# Reading a nanobody interface on a DUF4242 protein

The surface this nanobody covers has three parts: an extended loop, the helix that follows it, and a neighbouring patch rich in leucine. It belongs to a DUF4242 domain-containing protein from a Chloroflexota bacterium.

Target: MNYYLAEMKLRVDAGSDLSWIRQVLDAACRRVDGASPGLKILSAVHIPDDGRLSCIVTAAGREDVQRLFDIALLPSARVLEVVDV

Starting nanobody: QVQLVESGGGLVQPGGSLRLSCAASGFTVSTASMGWYRQAPGKQRELVARFFGGLPTSYADSVKGRFTISGDNAKNTVYLQMNSLKPEDTAVYYCNAQFIDYSDGNTVRNYWGQGTQVTVSS

In silico complex, binder last:
């Protein structure tokens, strides 16, 4: 399993509750578990000053991470392989 | 123009049932995070049920087994079926929609209905 940083531009109207975004990502992971084993969201944060959503994801490969965002009906993400320090 | 129109609230005796409806326009509910929230006097607004992608994604613990969120994509409408109602379910119920507006740089938009009163009383 490898670690990935997935990020996208995502602006947010004031007063929005973004907890549904984590819920849909977790649900998408469960929906593909048989086809993409080990796909898991380790963390998801929204950076208000930067207007970005940033996720750390474990997966077998980059394409699994990109498929995750498609299944979650979220914008396309830039996906980078990273290492834990 | 985004609009959420709630209906189905009213007065009901304990143990009774109501079905709330939220008819949406200006966006497609099948690609939105749709939710029901409630607010009782003197309390904070709380999430009751949330629906995304044709499936319930969460329920408040206090309503599990009694309330069911569902949708009808052909009518662009989301429902809350409330069974075995209790006096503590008395509140204003609000429909909420959140969706990503791709035309404006991927912005999560957040809209609320005006609310519908549910009163559970003898």
């Amino acid at each position: 399993m490898n670690y990935y940083l997935a990020e996208m531009k995502l602006r947010v109207d004031a007063g929005s509750d973004l907890s549904w975004i984590r819920q849909v990502l977790d649900a998408a992971c469960r929906r593909v578990d048989g086809a993409s084993p080990g796909l898991k969201i380790l963390s998801a944060v929204h950076i208000p000053d930067d207007g970005r959503l940033s996720c750390i994801v474990t997966a077998a490969g980059r394409e699994d991470v990109q498929r995750l965002f498609d299944i979650a009906l979220l914008p396309s993400a830039r996906v980078l392989e990273v290492v834990d320090v | 123009q985004v609009q959420l129109v709630e209906s189905g609230g009213g007065l009901v005796q304990p143990g009774g049932s109501l079905r709330l409806s939220c008819a949406a326009s200006g966006f497609t509910v099948s690609t939105a995070s749709m939710g029901w929230y409630r607010q009782a006097p003197g309390k904070q607004r709380e999430l009751v049920a949330r629906f995304f992608g044709g499936l319930p994604t969460s329920y408040a613990d206090s309503v599990k087994g009694r309330f069911t969120i569902s949708g009808d994509n052909a009518k662009n409408t989301v429902y809350l079926q409330m069974n075995s109602l209790k006096p503590e379910d008395t509140a204003v119920y609000y429909c909420n929609a959140q969706f990503i507006d791709y035309s404006d740089g991927n912005t999560v938009r957040n809209y609320w209905g005006q609310g519908t009163q549910v009163t559970v009383s003898s």

Every structure and outcome here is computed, and none has been tested at the bench. Each trial makes one swap in the incumbent, the best design so far. Residues are numbered sequentially along each chain, without an antibody numbering scheme.

## CDR2 and the helix

Problem: Does the G53→E variant outperform the starting design at binding?

Solution: Yes, it is predicted to, and it becomes the incumbent. Neither glycine nor glutamate at this CDR2 position holds a steady contact with the target. Elsewhere, binder N110 gains a hydrogen bond to the backbone of target A14, while binder I100 leaves target P75. These shifts do not clearly explain the gain.

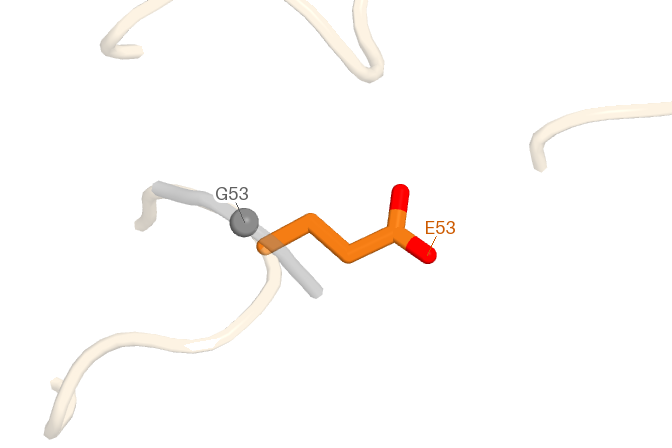
G53→E with the old binder overlaid on the new pose and no target residue near enough to draw; close-ups show old side chains in gray, new ones in orange and target residues in blue. In every panel, a dashed line is a polar contact in that particular model; a bond that most other predictions lack is treated as absent in the text.

Problem: Is F52→S an upgrade?

Solution: No, a predicted downgrade. The phenylalanine rests against W20 and V24 on the target helix, whereas serine only grazes W20. A small polar side chain probably leaves this greasy surface poorly covered.

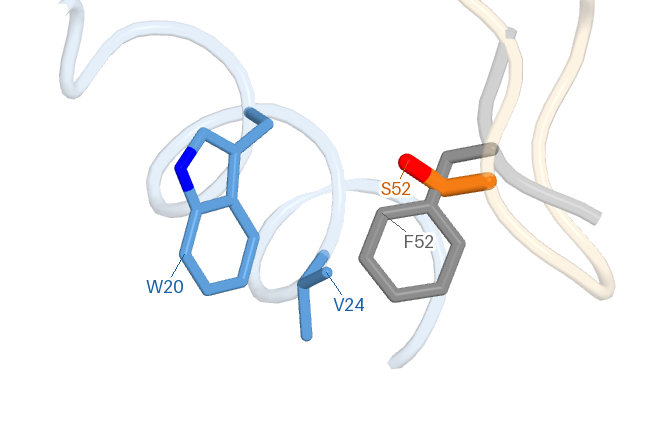
F52→S beside target W20 and V24.

## CDR3 along the loop

Problem: Is complex formation favoured or disfavoured by V108→F?

Solution: Strongly disfavoured, in the prediction. Valine nestles among target L10, V12 and L18. Phenylalanine keeps the backbone hydrogen bonds to target R11 and D13, but trades L10 and L18 for S16, W20 and I21. Binder Q98 and N110 each lose a hydrogen bond, suggesting that the ring crowds its neighbours.

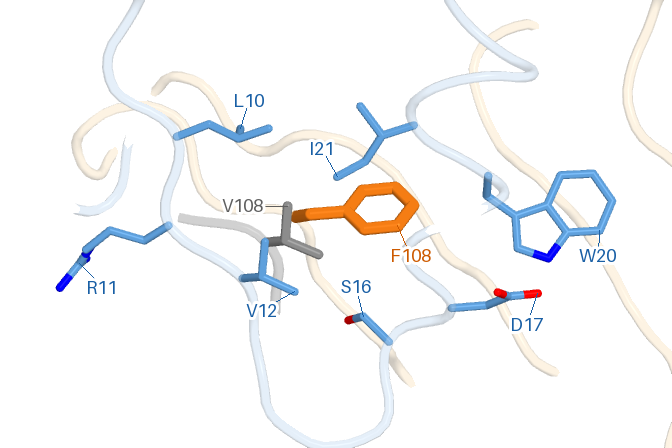
V108→F among target L10, R11, V12, S16, D17, W20 and I21.

Problem: Consider N110→D. Does it raise, lower or preserve binding?

Solution: It sharply lowers predicted binding. This CDR3 asparagine hydrogen-bonds to the backbone of target A14 and G15, lies against S16, and bonds to D13 through its own backbone. Aspartate keeps none of this. It has a similar shape but lacks the amide's hydrogen bond donor, and its charge may sit badly near target D13 and D17.

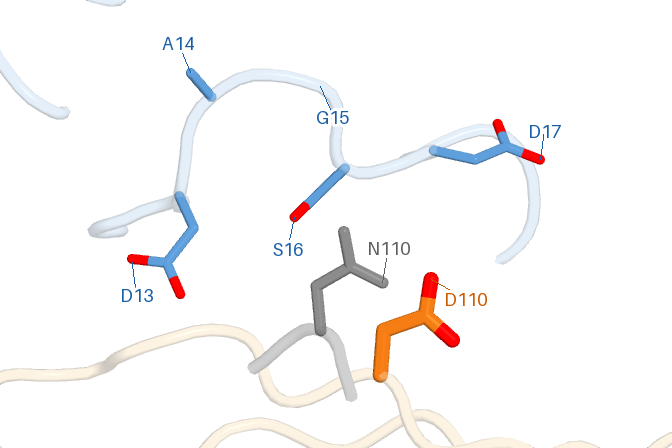
N110→D beside the target stretch from D13 to D17.

Problem: Would G105→H make the binder better?

Solution: Probably not; the modelled result is worse. Histidine leans on target R11, which the glycine hardly reaches, but binder D104 loses its backbone hydrogen bond to that arginine. Glycine's flexibility may help this part of CDR3 line up.

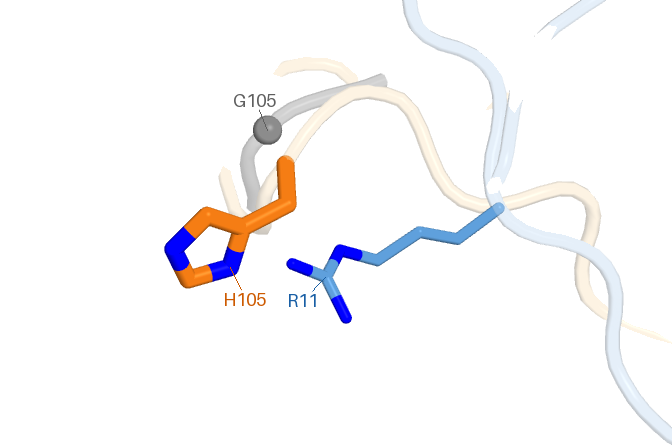
G105→H next to target R11.

## Around the target's W20

Problem: Does S33→V outperform the incumbent?

Solution: No, it is predicted to underperform. Both side chains at this CDR1 position touch target W20. With valine, binder Y37 and R50 gain hydrogen bonds to target D17 and S19, while binder Q98 loses packing against S16 and D17, and binder L55 leaves Q23. The branched side chain may nudge the interface, though these mixed changes offer no clear cause.

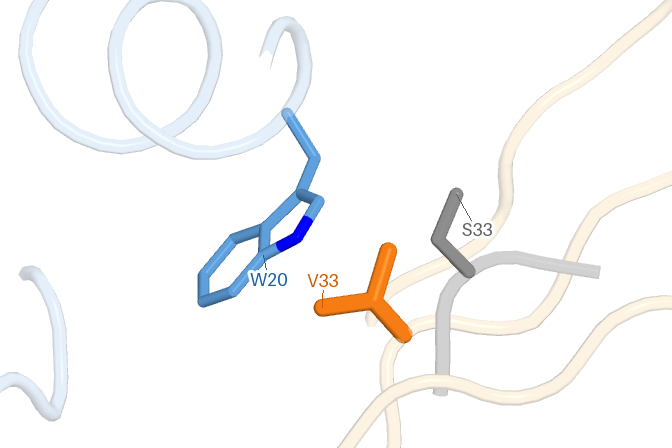
S33→V against target W20.

Problem: Is F99→Y an upgrade?

Solution: More of a sidegrade, by prediction, so F99 stays. Either ring at this CDR3 position just brushes target W20, and the added hydroxyl finds no partner on the target.

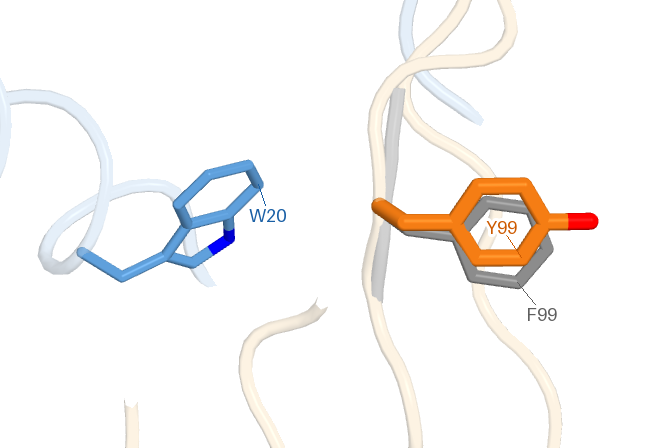
F99→Y near target W20.

## CDR3 and the loop around D13

Problem: Is complex formation favoured or disfavoured by N110→H?

Solution: The model disfavours it heavily. Histidine lies against target G15 and S16 but loses the hydrogen bonds to D13, A14 and G15. Unlike aspartate it can donate a hydrogen bond, so geometry seems to matter too.

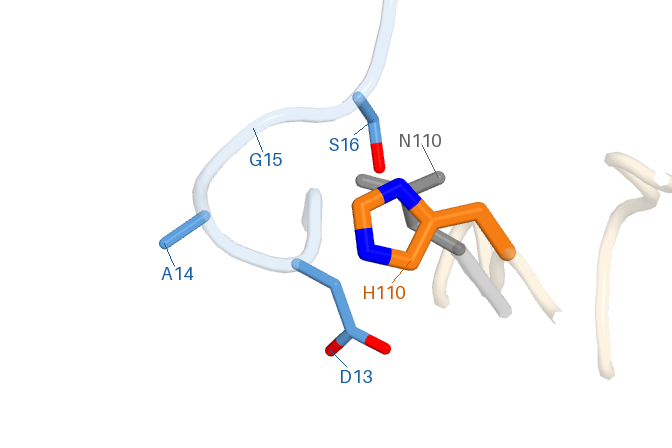
N110→H with target D13, A14, G15 and S16.

Problem: Consider T107→K. Does it raise, lower or preserve binding?

Solution: It preserves predicted binding, and the incumbent stands. Lysine keeps threonine's contact with target R11 and adds a salt bridge to D13. Binder R109 already pairs with that aspartate, so a second positive charge may add little.

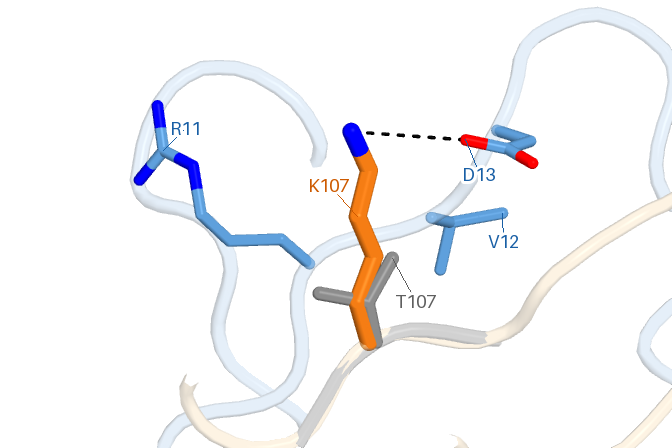
T107→K alongside target R11, V12 and D13.

Problem: Would R109→L make the binder better?

Solution: Probably not; it looks worse in the model. Leucine cannot replace arginine's salt bridge and scarcely touches target D13. Binder N110 also loses its hydrogen bond to target A14, so the charge pair may help steady the loop.

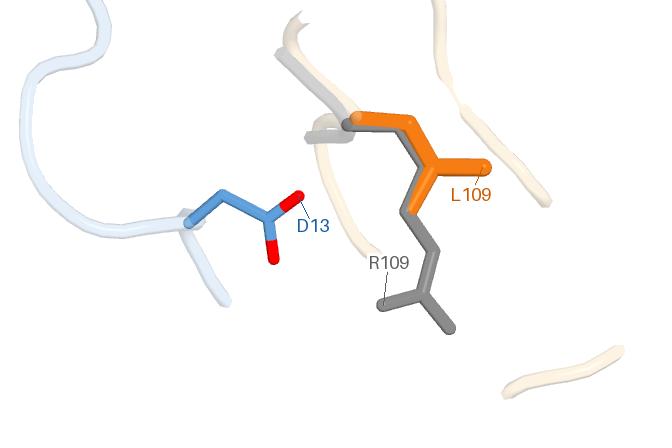
R109→L opposite target D13.

Problem: Does N110→K outperform the incumbent?

Solution: No, it is predicted to fall far behind. Of asparagine's contacts, lysine retains only the hydrogen bond to target G15. Binder Q98 loses its hold on target S16 and D17, and new contacts elsewhere do not compensate. With acidic, aromatic and basic replacements all faring badly, the compact neutral amide appears to be what fits.

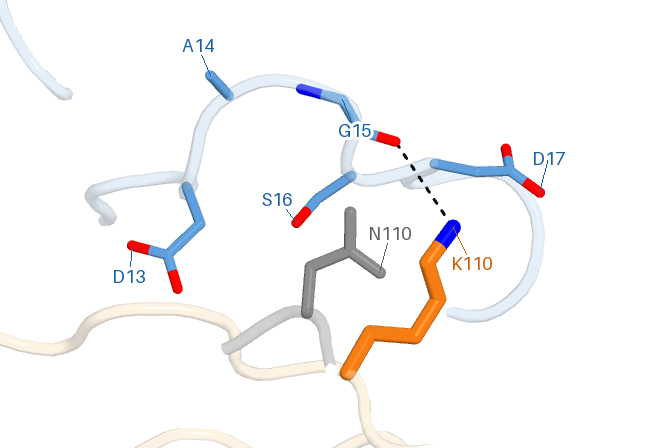
N110→K beside target residues D13 through D17.

## The helix face and the leucine patch

Problem: Is P56→V an upgrade?

Solution: Yes, a predicted upgrade, and it joins G53→E in the incumbent. The CDR2 proline has no lasting target contact, while valine settles against Q23 and V24 on the helix. Binder Y37 and R50 gain contacts, and L55 and Q98 lose some, just as with S33→V. That swap fared worse, so the new packing at position 56 is a plausible source of the benefit.

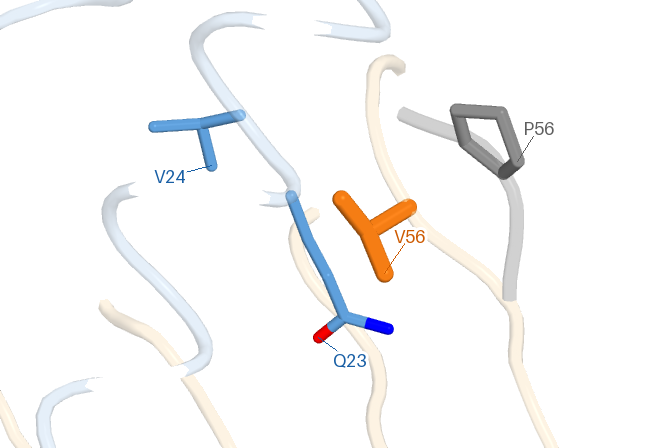
P56→V by target Q23 and V24, with the old binder overlaid on the new pose.

Problem: Is complex formation favoured or disfavoured by Y102→H?

Solution: Neither, according to the prediction, and Y102 is kept. The CDR3 tyrosine rests on target P75, while histidine makes no persistent contact. Binder L55 also slips off target A72. Neither contact seems essential here.

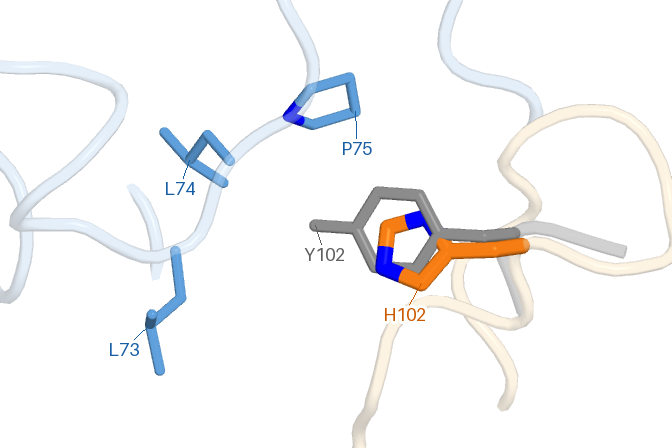
Y102→H near target L73, L74 and P75.

Problem: Consider F52→V. Does it raise, lower or preserve binding?

Solution: Predicted binding is preserved, so F52 remains. Phenylalanine now touches target W20, V24 and L73, and valine keeps only V24. Serine lost that contact and fared worse, which suggests that nonpolar cover of V24 matters more than a ring, although the two swaps were made in different incumbents.

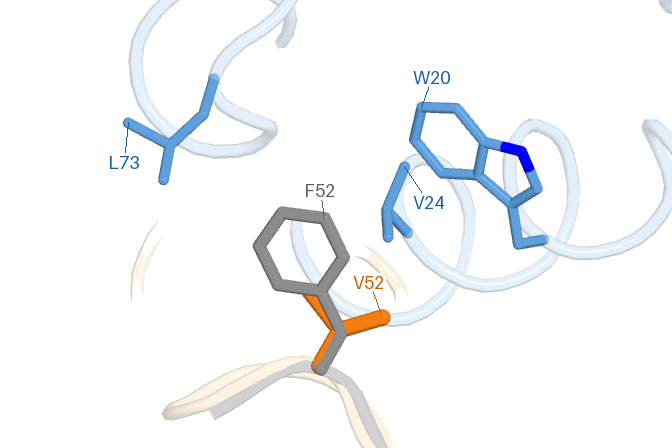
F52→V facing target W20, V24 and L73.

Problem: Would R50→Y make the binder better?

Solution: Probably not; the computed outcome is worse. This CDR2 arginine forms a salt bridge with target D17, hydrogen-bonds to S19 and Q23, and lies against W20. Tyrosine keeps just the W20 contact. Binder Y37 also lets go of D17, and binder L55 of V24 and A27. The site seems to need arginine's reach and charge.

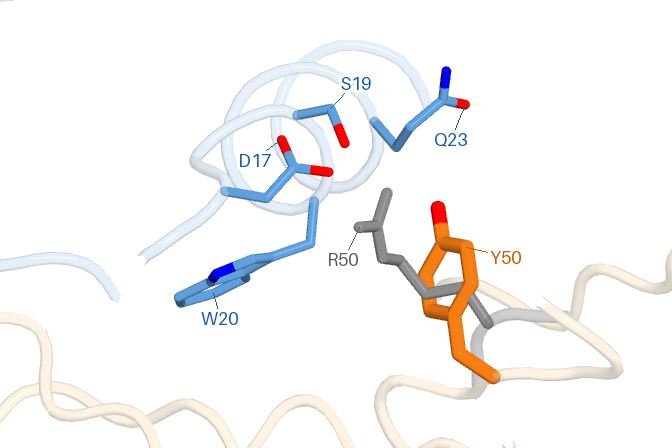
R50→Y with target D17, S19, W20 and Q23.

Problem: Does G54→N outperform the incumbent?

Solution: No, they are predicted to perform alike, and G54 stays. This CDR2 position hydrogen-bonds to target R31 through its backbone, which asparagine does as well.

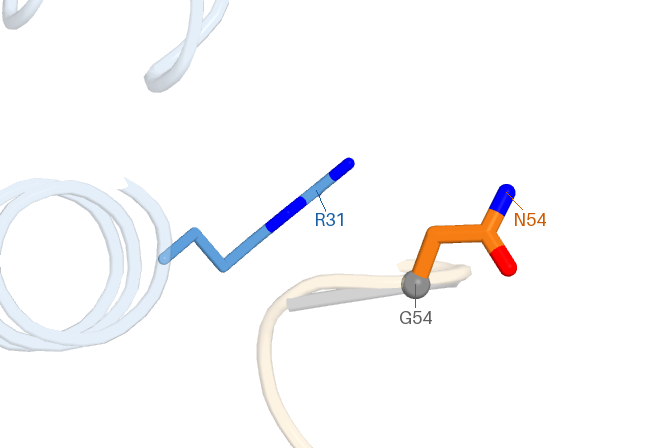
G54→N next to target R31.

Problem: Is L55→G an upgrade?

Solution: No, the model makes it a downgrade. This CDR2 leucine bridges target V24, A27 and A72, and glycine loses all three. Binder R50 also gives up its salt bridge and hydrogen bonds, hinting that the leucine helps seat CDR2 on the helix.

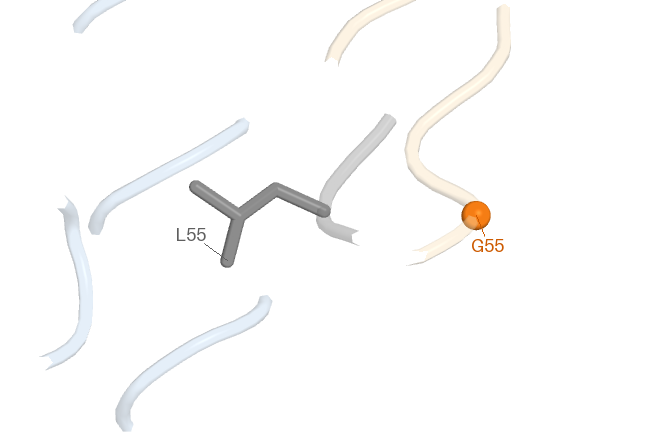
L55→G with the old binder overlaid on the new pose and no target residue close enough to draw.

Problem: Is complex formation favoured or disfavoured by L55→I?

Solution: Disfavoured, by prediction. Isoleucine keeps target V24 and picks up L73, but misses A27 and A72. It is similarly greasy but branches nearer the backbone, so shape is the likely difference.

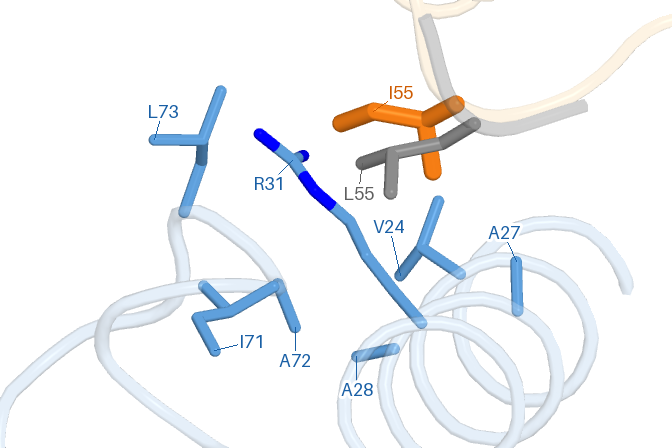
L55→I among target V24, A27, A28, R31, I71, A72 and L73.

## What this target wants

The best design carries G53→E + P56→V. It is predicted to bind far better than the starting nanobody, with a confidently modelled interface.

Final nanobody: QVQLVESGGGLVQPGGSLRLSCAASGFTVSTASMGWYRQAPGKQRELVARFFEGLVTSYADSVKGRFTISGDNAKNTVYLQMNSLKPEDTAVYYCNAQFIDYSDGNTVRNYWGQGTQVTVSS

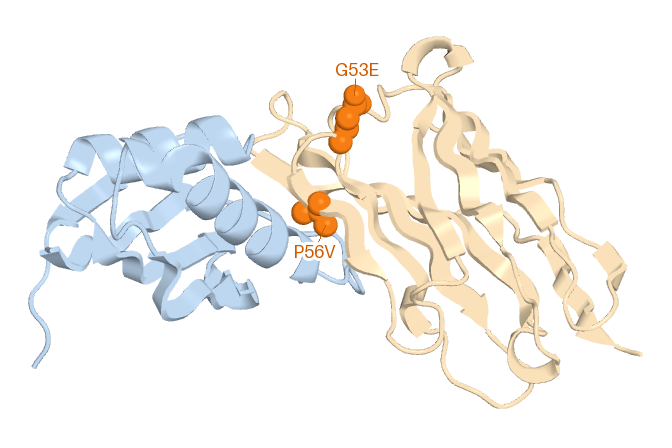
The final complex, with the target in pale blue, the binder in pale orange and the changed side chains as orange spheres.

Along the target loop, the predictions favour a close-fitting CDR3 whose backbone pairs with R11 and D13. That means a compact hydrophobic valine at binder position 108, a positive arginine at 109 for target D13, and glycine at 105. Position 110 wants asparagine, which in the final model hydrogen-bonds to target D13 and S16. Binder Q98 and I100 cover target W20, though neither is tested by a swap.

On the helix, the predictions favour nonpolar cover of target V24 from phenylalanine or valine at binder position 52, leucine at 55 and valine at 56. Arginine at 50 supplies the polar links to target D17, S19 and Q23. Glutamate at 53 helps for reasons the contacts leave open, while positions 54, 99, 102 and 107 tolerate the one alternative tried at each.

The models argue against extra bulk at binder positions 33, 105 and 108, replacing N110, removing the charge at 50 or 109, serine at 52, and shrinking or reshaping L55.